The binder covered a mostly helical face of the plasmid stabilization system protein ParE from Dyadobacter, along with a short stretch of strand beside it. This surface mixed aliphatic side chains and tyrosines with several glutamates. The binder was a 64-residue minibinder. All structures and outcomes here were computed rather than measured, so even a convincing effect on binding is only a prediction.

Target sequence: MEIEIRPVVISTLAIESLENIYTYGIETFSYSSATVFIEELYVRINQLSSDYLHHPICRFIPTKTGIYRNLQHGRYLVIYRVKPERIEVLNIIHSSRSPTKIRATRKIKI

Starting binder sequence: MKKRKFSKEMKEFFEELGLPAEEFENLSDVEQQAELFRRITKKFPGNEEKVKEMFRRLAKIMAQ

The binder initially faced the target with its third helix (V30, Q33, A34, F37, T41 and K42), the loop residue P45, and its fourth helix (E48, V51, K52 and F55). Each candidate was made from the best design so far and compared with it. Mutations always refer to binder residues.

The predicted effect of F55→Y on binding was favorable. In the fourth helix, F55 had touched only the target's E19. The tyrosine also lay against the target's L18, Y22 and Y42, and hydrogen-bonded to Y42. The binder shifted, and its F37 left target L18 and E19 and gained T35 and E39. A ring tipped with a hydroxyl plausibly suited this tyrosine-lined patch, and Y55 was carried forward.

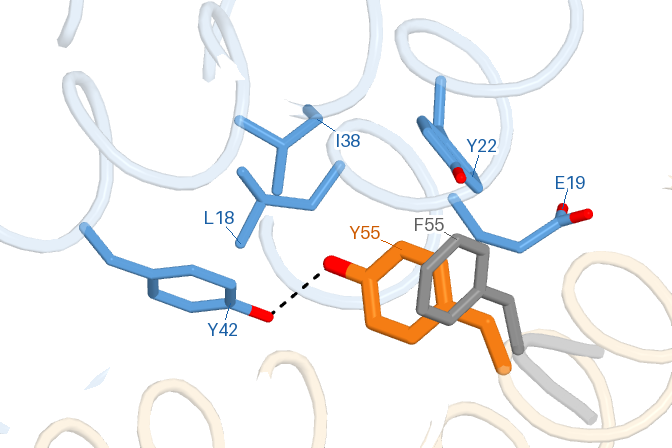
F55→Y near target L18, E19, Y22, I38 and Y42, with the old binder laid onto the new pose, the old side chain gray, the new one orange and target residues blue. These views use one predicted model apiece and draw its polar contacts as dashes; only those that persist from model to model count as bonds in the text.

With T41→V and K52→L, the modelled hold on the target was neither firmer nor looser. Valine in the third helix touched the target's T35 just as threonine had, suggesting that the hydroxyl mattered little. In the fourth helix, position 52 traded the target's I26 for Y22, while binder Y55 lost touch with target L18. The extra hydrophobicity brought no clear benefit, and neither mutation was kept.

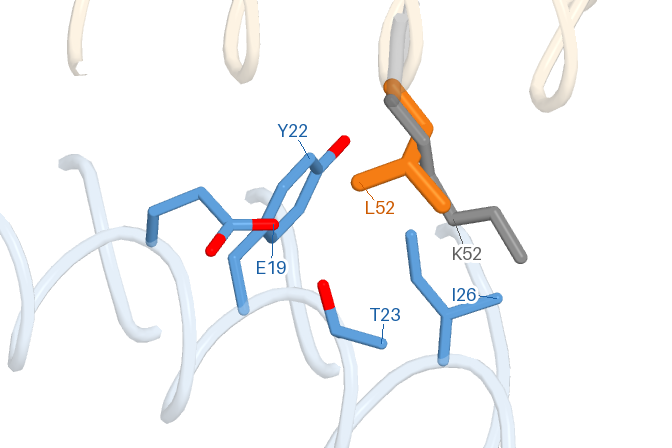
K52→L beside target E19, Y22, T23 and I26.

Predicted affinity for the candidate carrying R4→Q and A59→S went up. Position 4, in a loop, made no lasting contact with the target before or after. Serine 59, in the fourth helix, rested against the target's E19 as alanine had, and binder Y55 lost target L18. A small polar residue is a reasonable neighbor for a glutamate, but the contacts did not explain the gain. Both mutations were carried forward.

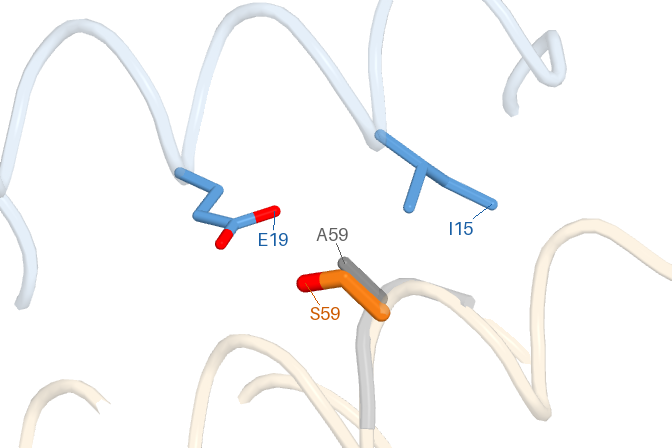
A59→S beside target I15 and E19.

Once A34→L and E48→V were introduced, the computed interaction weakened. Leucine in the third helix added the target's E39 to alanine's contact with Y42, and position 48 moved from target Y31 to T23 and I26. The binder settled differently, gaining contacts around D29 and V30 while its T41, V51 and K52 lost target T35, Y31 and I26, respectively. Either mutation could have caused the shift, and both were dropped.

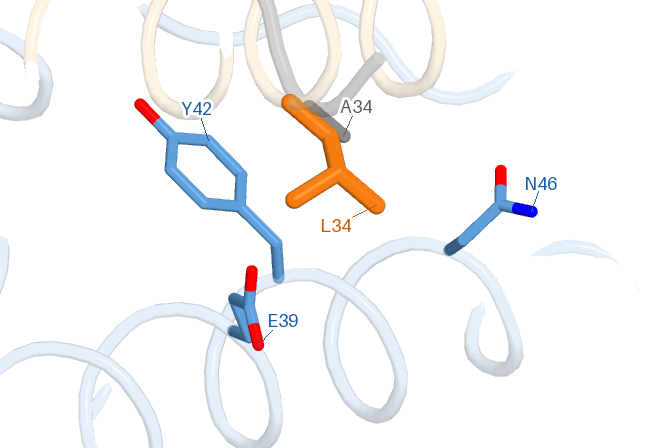
A34→L beside target E39, Y42 and N46.

The Y55→K candidate was predicted to perform far worse than the best design so far. Tyrosine had lain against the target's E19 and Y22 and hydrogen-bonded to Y42, whereas with lysine the binder could not be placed reliably. A positive charge near E19 might look attractive, but a flexible chain probably could not stand in for the ring and its hydroxyl. Y55 stayed.

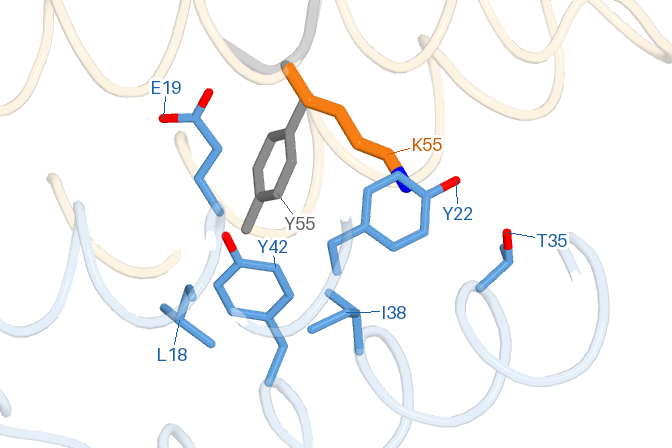
Y55→K laid onto the earlier design's pose, among target L18, E19, Y22, T35, I38 and Y42.

With F37→M and Y55→W, modelled engagement with the target faded sharply. F37, in the third helix, had been nestled among the target's Y22, T35, I38, E39 and Y42, while Y55 shared Y22 and Y42 with it. Swapping one ring for a flexible chain and enlarging the other left no dependable bound structure. The harm could not be divided between the mutations, and neither was kept.

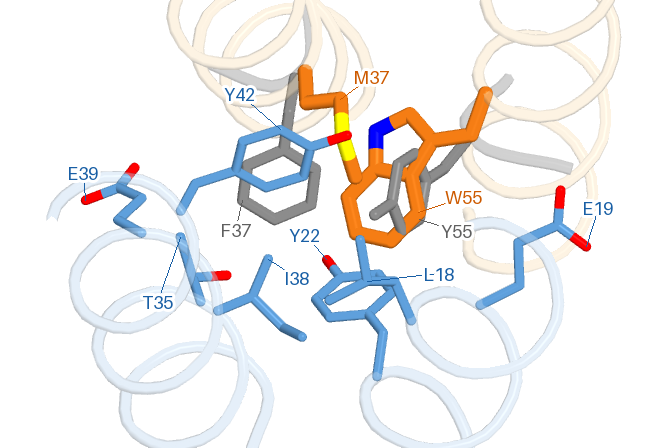
F37→M and Y55→W among target L18, E19, Y22, T35, I38, E39 and Y42.

M62→N had an unfavorable effect on predicted binding. Near the end of the fourth helix, methionine had only grazed the target's I15. Asparagine made fuller contact, and binder V30 and Y55 gained neighbors too, although binder A63 lost target T12. A polar amide is a poor partner for isoleucine and is less comfortable in a helix, either of which may account for the decline. M62 was retained.

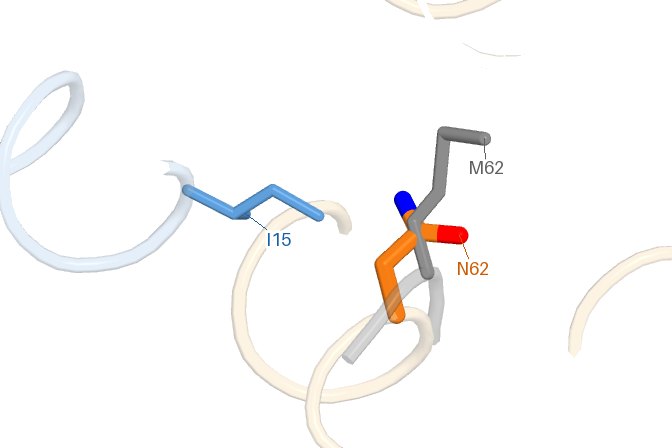
M62→N beside target I15.

Judged against the best design so far, the candidate with A34→L and K52→E had a much looser predicted hold. A34 had touched the target's Y42 and K52 its I26, but the variant found no convincing placement. Leucine may have crowded the interface, or the new negative charge may have been unwelcome on a glutamate-bearing surface. Both candidates containing L34 had fared poorly, though neither tested it alone. The pair was discarded.

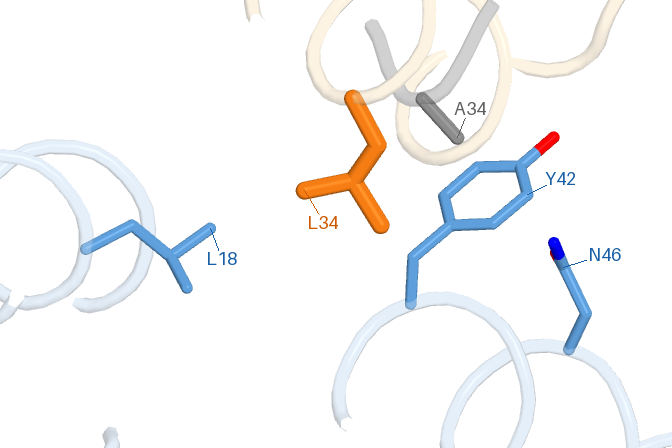
A34→L beside target L18, Y42 and N46.

Computed affinity dropped steeply with Y55→F and A63→Q. Phenylalanine still touched the target's E19 and Y22 but could not hydrogen-bond to Y42. At the end of the fourth helix, glutamine gave up alanine's contacts with target T12 and I15. The binder shifted, pulling its F37 from target T35 and E39 and its T41 from T35. This candidate alone could not separate the two mutations, and both were set aside.

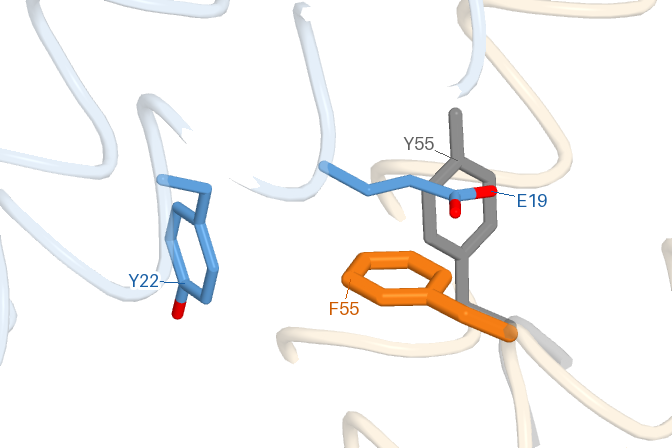
Y55→F beside target E19 and Y22, with the old binder laid onto the new pose.

When Y55→F was introduced by itself, the predicted interaction weakened greatly. The ring again kept the target's E19 and Y22, the hydrogen bond to Y42 vanished, and binder F37 and T41 slid away from target T35. Removing just the hydroxyl was therefore enough for a large loss, suggesting that its hydrogen bond helped set the position of the whole binder. Y55 remained.

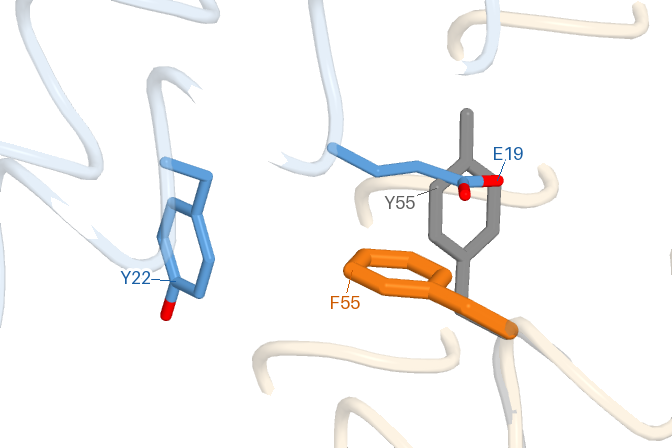
Y55→F as a single mutation beside target E19 and Y22, with the old binder laid onto the new pose.

In the predictions, V30→W performed far worse than the best design so far. Valine, early in the third helix, had touched V8 and I10 on the target's strand. Tryptophan kept those and reached I45 and N46, but at the other helix binder A63 lost target T12. The bulky ring may have disturbed how the binder sat, despite touching more of the target. It was not kept.

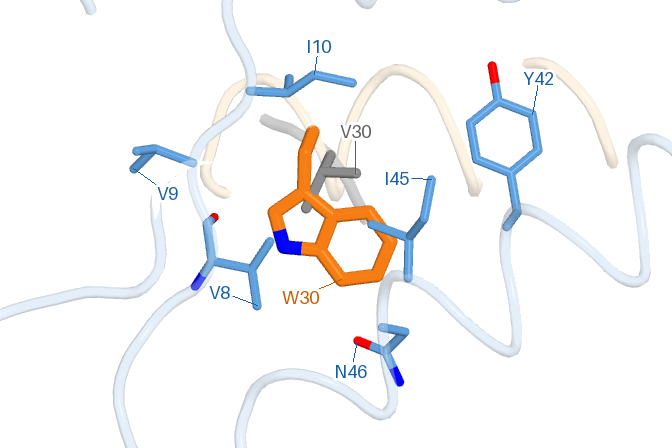
V30→W among target V8, V9, I10, Y42, I45 and N46.

With Q33→M and A63→R, predicted engagement with the target intensified. Methionine in the third helix gave up glutamine's hydrogen bond to the target's Y42, but still lay against that ring and added I15. Arginine kept alanine's contacts with target T12 and I15, reached E16 and formed a salt bridge with E19. Binder S59 now hydrogen-bonded to E19 as well, and binder M62 settled against I15, while V30 lost target V8.

Both mutations made chemical sense, one adding nonpolar surface beside an isoleucine and the other a positive charge beside glutamates. Neither could take sole credit, and they were carried forward together.

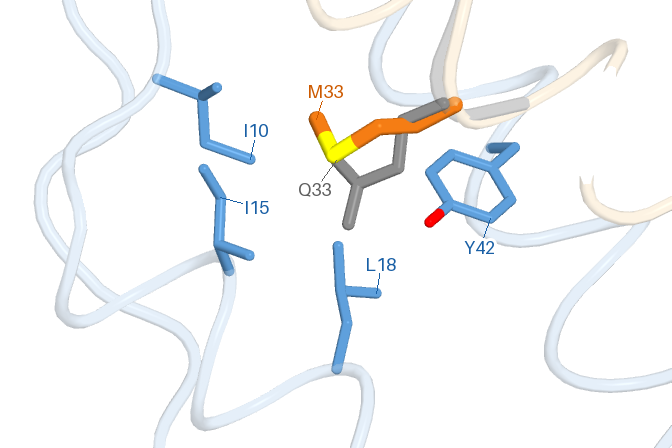
Q33→M beside target I10, I15, L18 and Y42.

The computed effect of R63→F on binding was strongly unfavorable. Of arginine's partners on the target, phenylalanine kept only T12, losing I15, E16 and the salt bridge with E19. The hydrogen bond from binder S59 to E19 disappeared too. This acidic patch appeared to suit a long, positively charged side chain much better than a nonpolar ring, and R63 stayed.

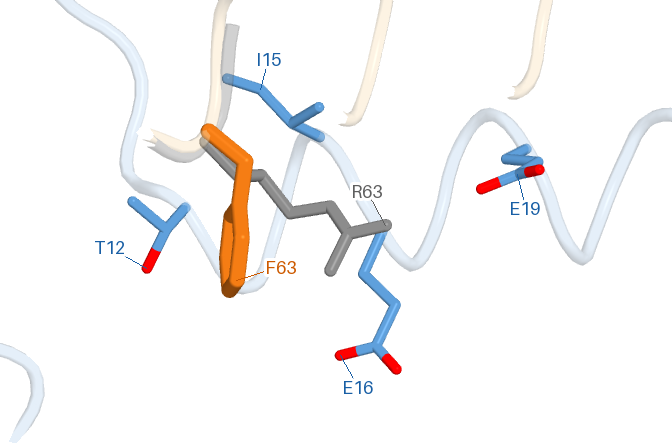
R63→F beside target T12, I15, E16 and E19.

The candidate with M33→F and R56→N had a far looser modelled hold on the target. Phenylalanine added the target's L18 to I15 and Y42, but binder Y55 no longer lay against Y42. In the fourth helix, asparagine replaced arginine's salt bridge to target E19 with a hydrogen bond. Crowding around Y42, the lost charge pairing or both could have been responsible. Neither mutation was adopted.

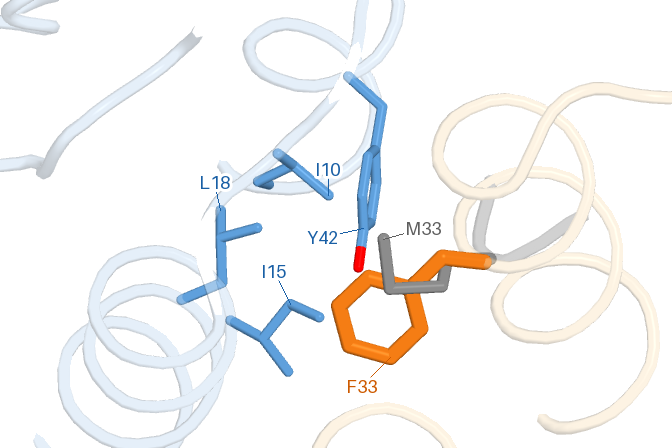
M33→F beside target I10, I15, L18 and Y42.

Predicted affinity went down sharply with V30→L and F37→V. Leucine left the target's I10 for V8, Y42, I45 and N46. Valine at 37 kept only target Y42, abandoning Y22, T35, I38 and E39. Shrinking this ring probably left a gap that new contacts elsewhere could not make up for, although leucine may have contributed to the loss. Both were rejected.

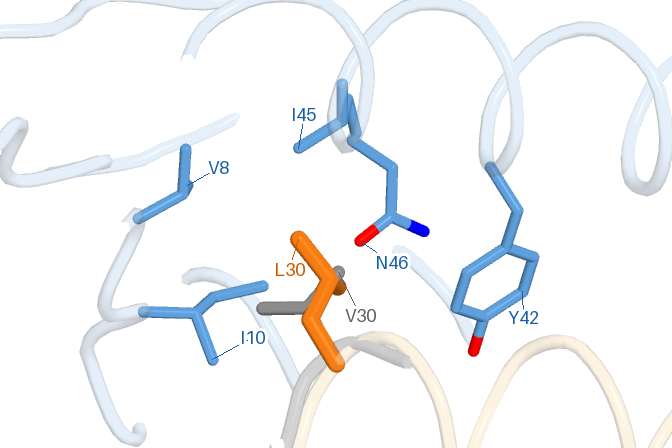
V30→L among target V8, I10, Y42, I45 and N46.

After F37→Y and E48→R, the modelled interaction became much weaker. F37 had filled the space between the target's Y22 and Y42, and E48 had touched its Y31, but the variant yielded no trustworthy bound arrangement. An added hydroxyl may have lacked room near target I38, though the charge reversal at 48 could also have been responsible. The best design so far was unchanged.

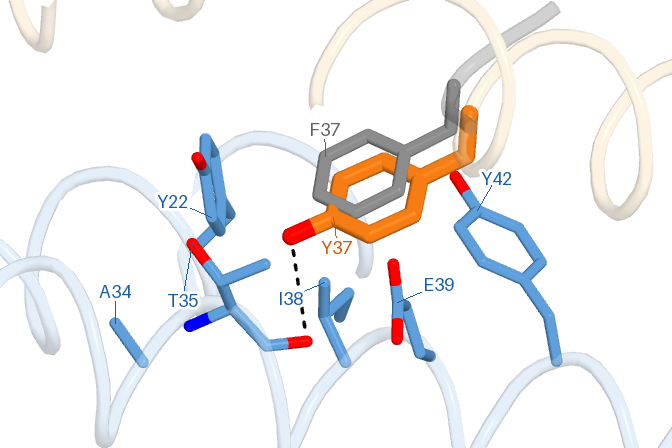
F37→Y among target Y22, A34, T35, I38, E39 and Y42.

The candidate combining A34→E and F37→H was predicted to perform far worse. Glutamate touched the target's Y42 as alanine had, but brought a negative charge into the neighborhood of target E39. Histidine hydrogen-bonded to E39 and kept Y22 and Y42, yet lost T35 and I38. Binder Y55 also lost its contact and hydrogen bond with target Y42. The more polar pair seemed ill suited to this part of the interface and was dropped.

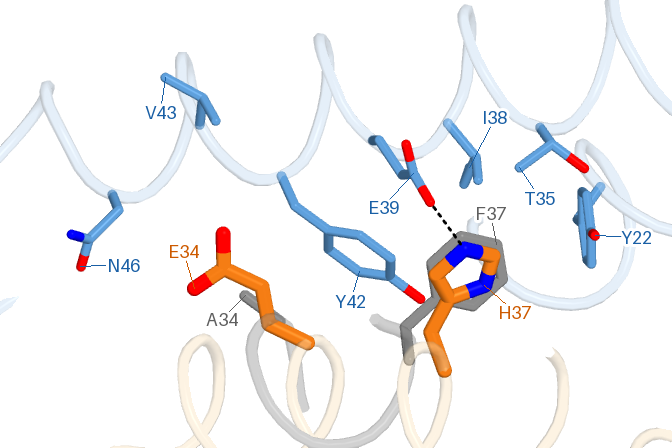
A34→E and F37→H among target Y22, T35, I38, E39, Y42, V43 and N46.

Computed engagement fell off markedly with F37→W and R56→Y. Tryptophan kept all of phenylalanine's partners and added a hydrogen bond to the backbone of the target's T35. Tyrosine 56 touched target E19 and Y22 and hydrogen-bonded to T23, but gave up the salt bridge with E19. Binder T41, V51 and Y55 lost target T35, Y22 and E19, respectively. The new hydrogen bonds apparently could not offset the added bulk or the missing charge, and neither mutation was kept.

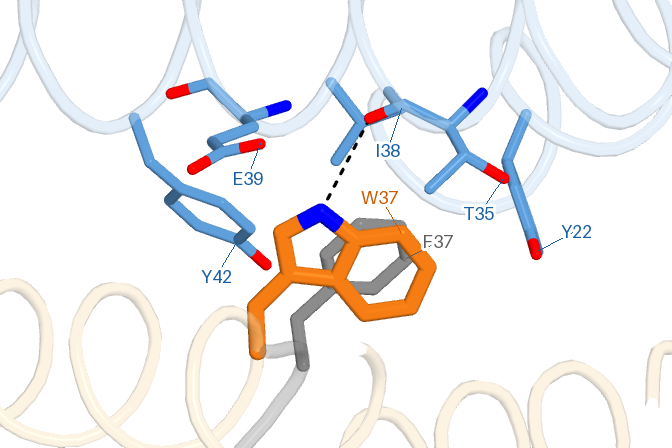
F37→W among target Y22, T35, I38, E39 and Y42.

V30→W, this time in the design containing M33 and R63, had a strongly unfavorable predicted effect. Valine had touched only the target's I10, whereas tryptophan also reached V8, Y42 and I45 and hydrogen-bonded to N46. These contacts did not explain the loss, but the repeated result suggested that the ring was too large for the position. V30 stayed.

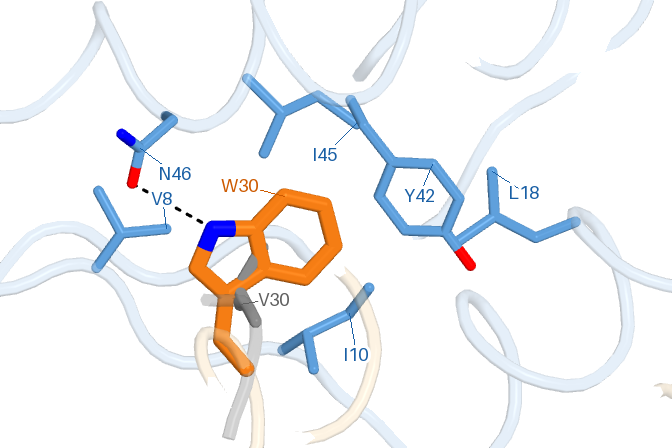
V30→W among target V8, I10, L18, Y42, I45 and N46.

The best design overall carried R4→Q, Q33→M, F55→Y, A59→S and A63→R. It was predicted to bind far better than the starting design, and its interface was modelled with confidence.

Final binder sequence: MKKQKFSKEMKEFFEELGLPAEEFENLSDVEQMAELFRRITKKFPGNEEKVKEMYRRLSKIMRQ

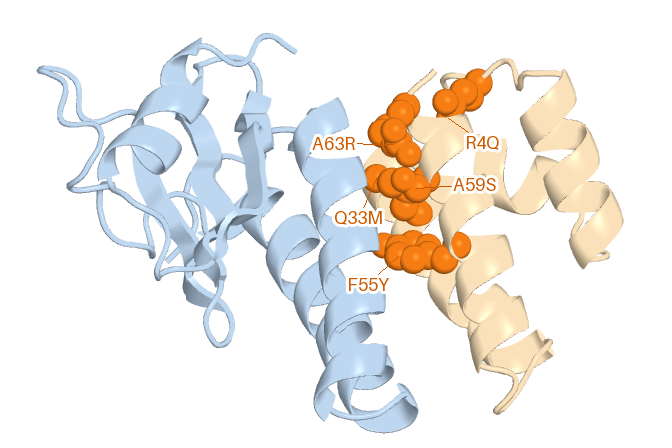
The whole final complex, with the target pale blue, the binder pale orange and the side chains that differ from the start shown as orange spheres.

Against this target, the predictions favored a pair of aromatic binder residues around the target's Y22 and Y42. The clearest preference was tyrosine at 55, with its hydroxyl bonded to Y42. Phenylalanine at 37 filled the adjoining space by target T35, I38 and E39. Every candidate that replaced it fared much worse, although each also carried another mutation.

Around the target's E19, the predictions favored positive and polar partners: arginines at binder positions 56 and 63, with serine at 59. Of these, only R63 was tested by a single mutation. The nearby target I15 was covered by flexible, nonpolar methionines at 33 and 62. Small side chains were preferred at 30, against target I10, and more tentatively at 34, against Y42, while 41 and 52 tolerated a pair of hydrophobic replacements.

The predictions argued against removing the hydroxyl at 55, placing tryptophan at 30 or asparagine at 62, and giving up the salt bridges to the target's E19. Extra contacts or hydrogen bonds were a poor guide by themselves, since several candidates gained them and still lost predicted affinity.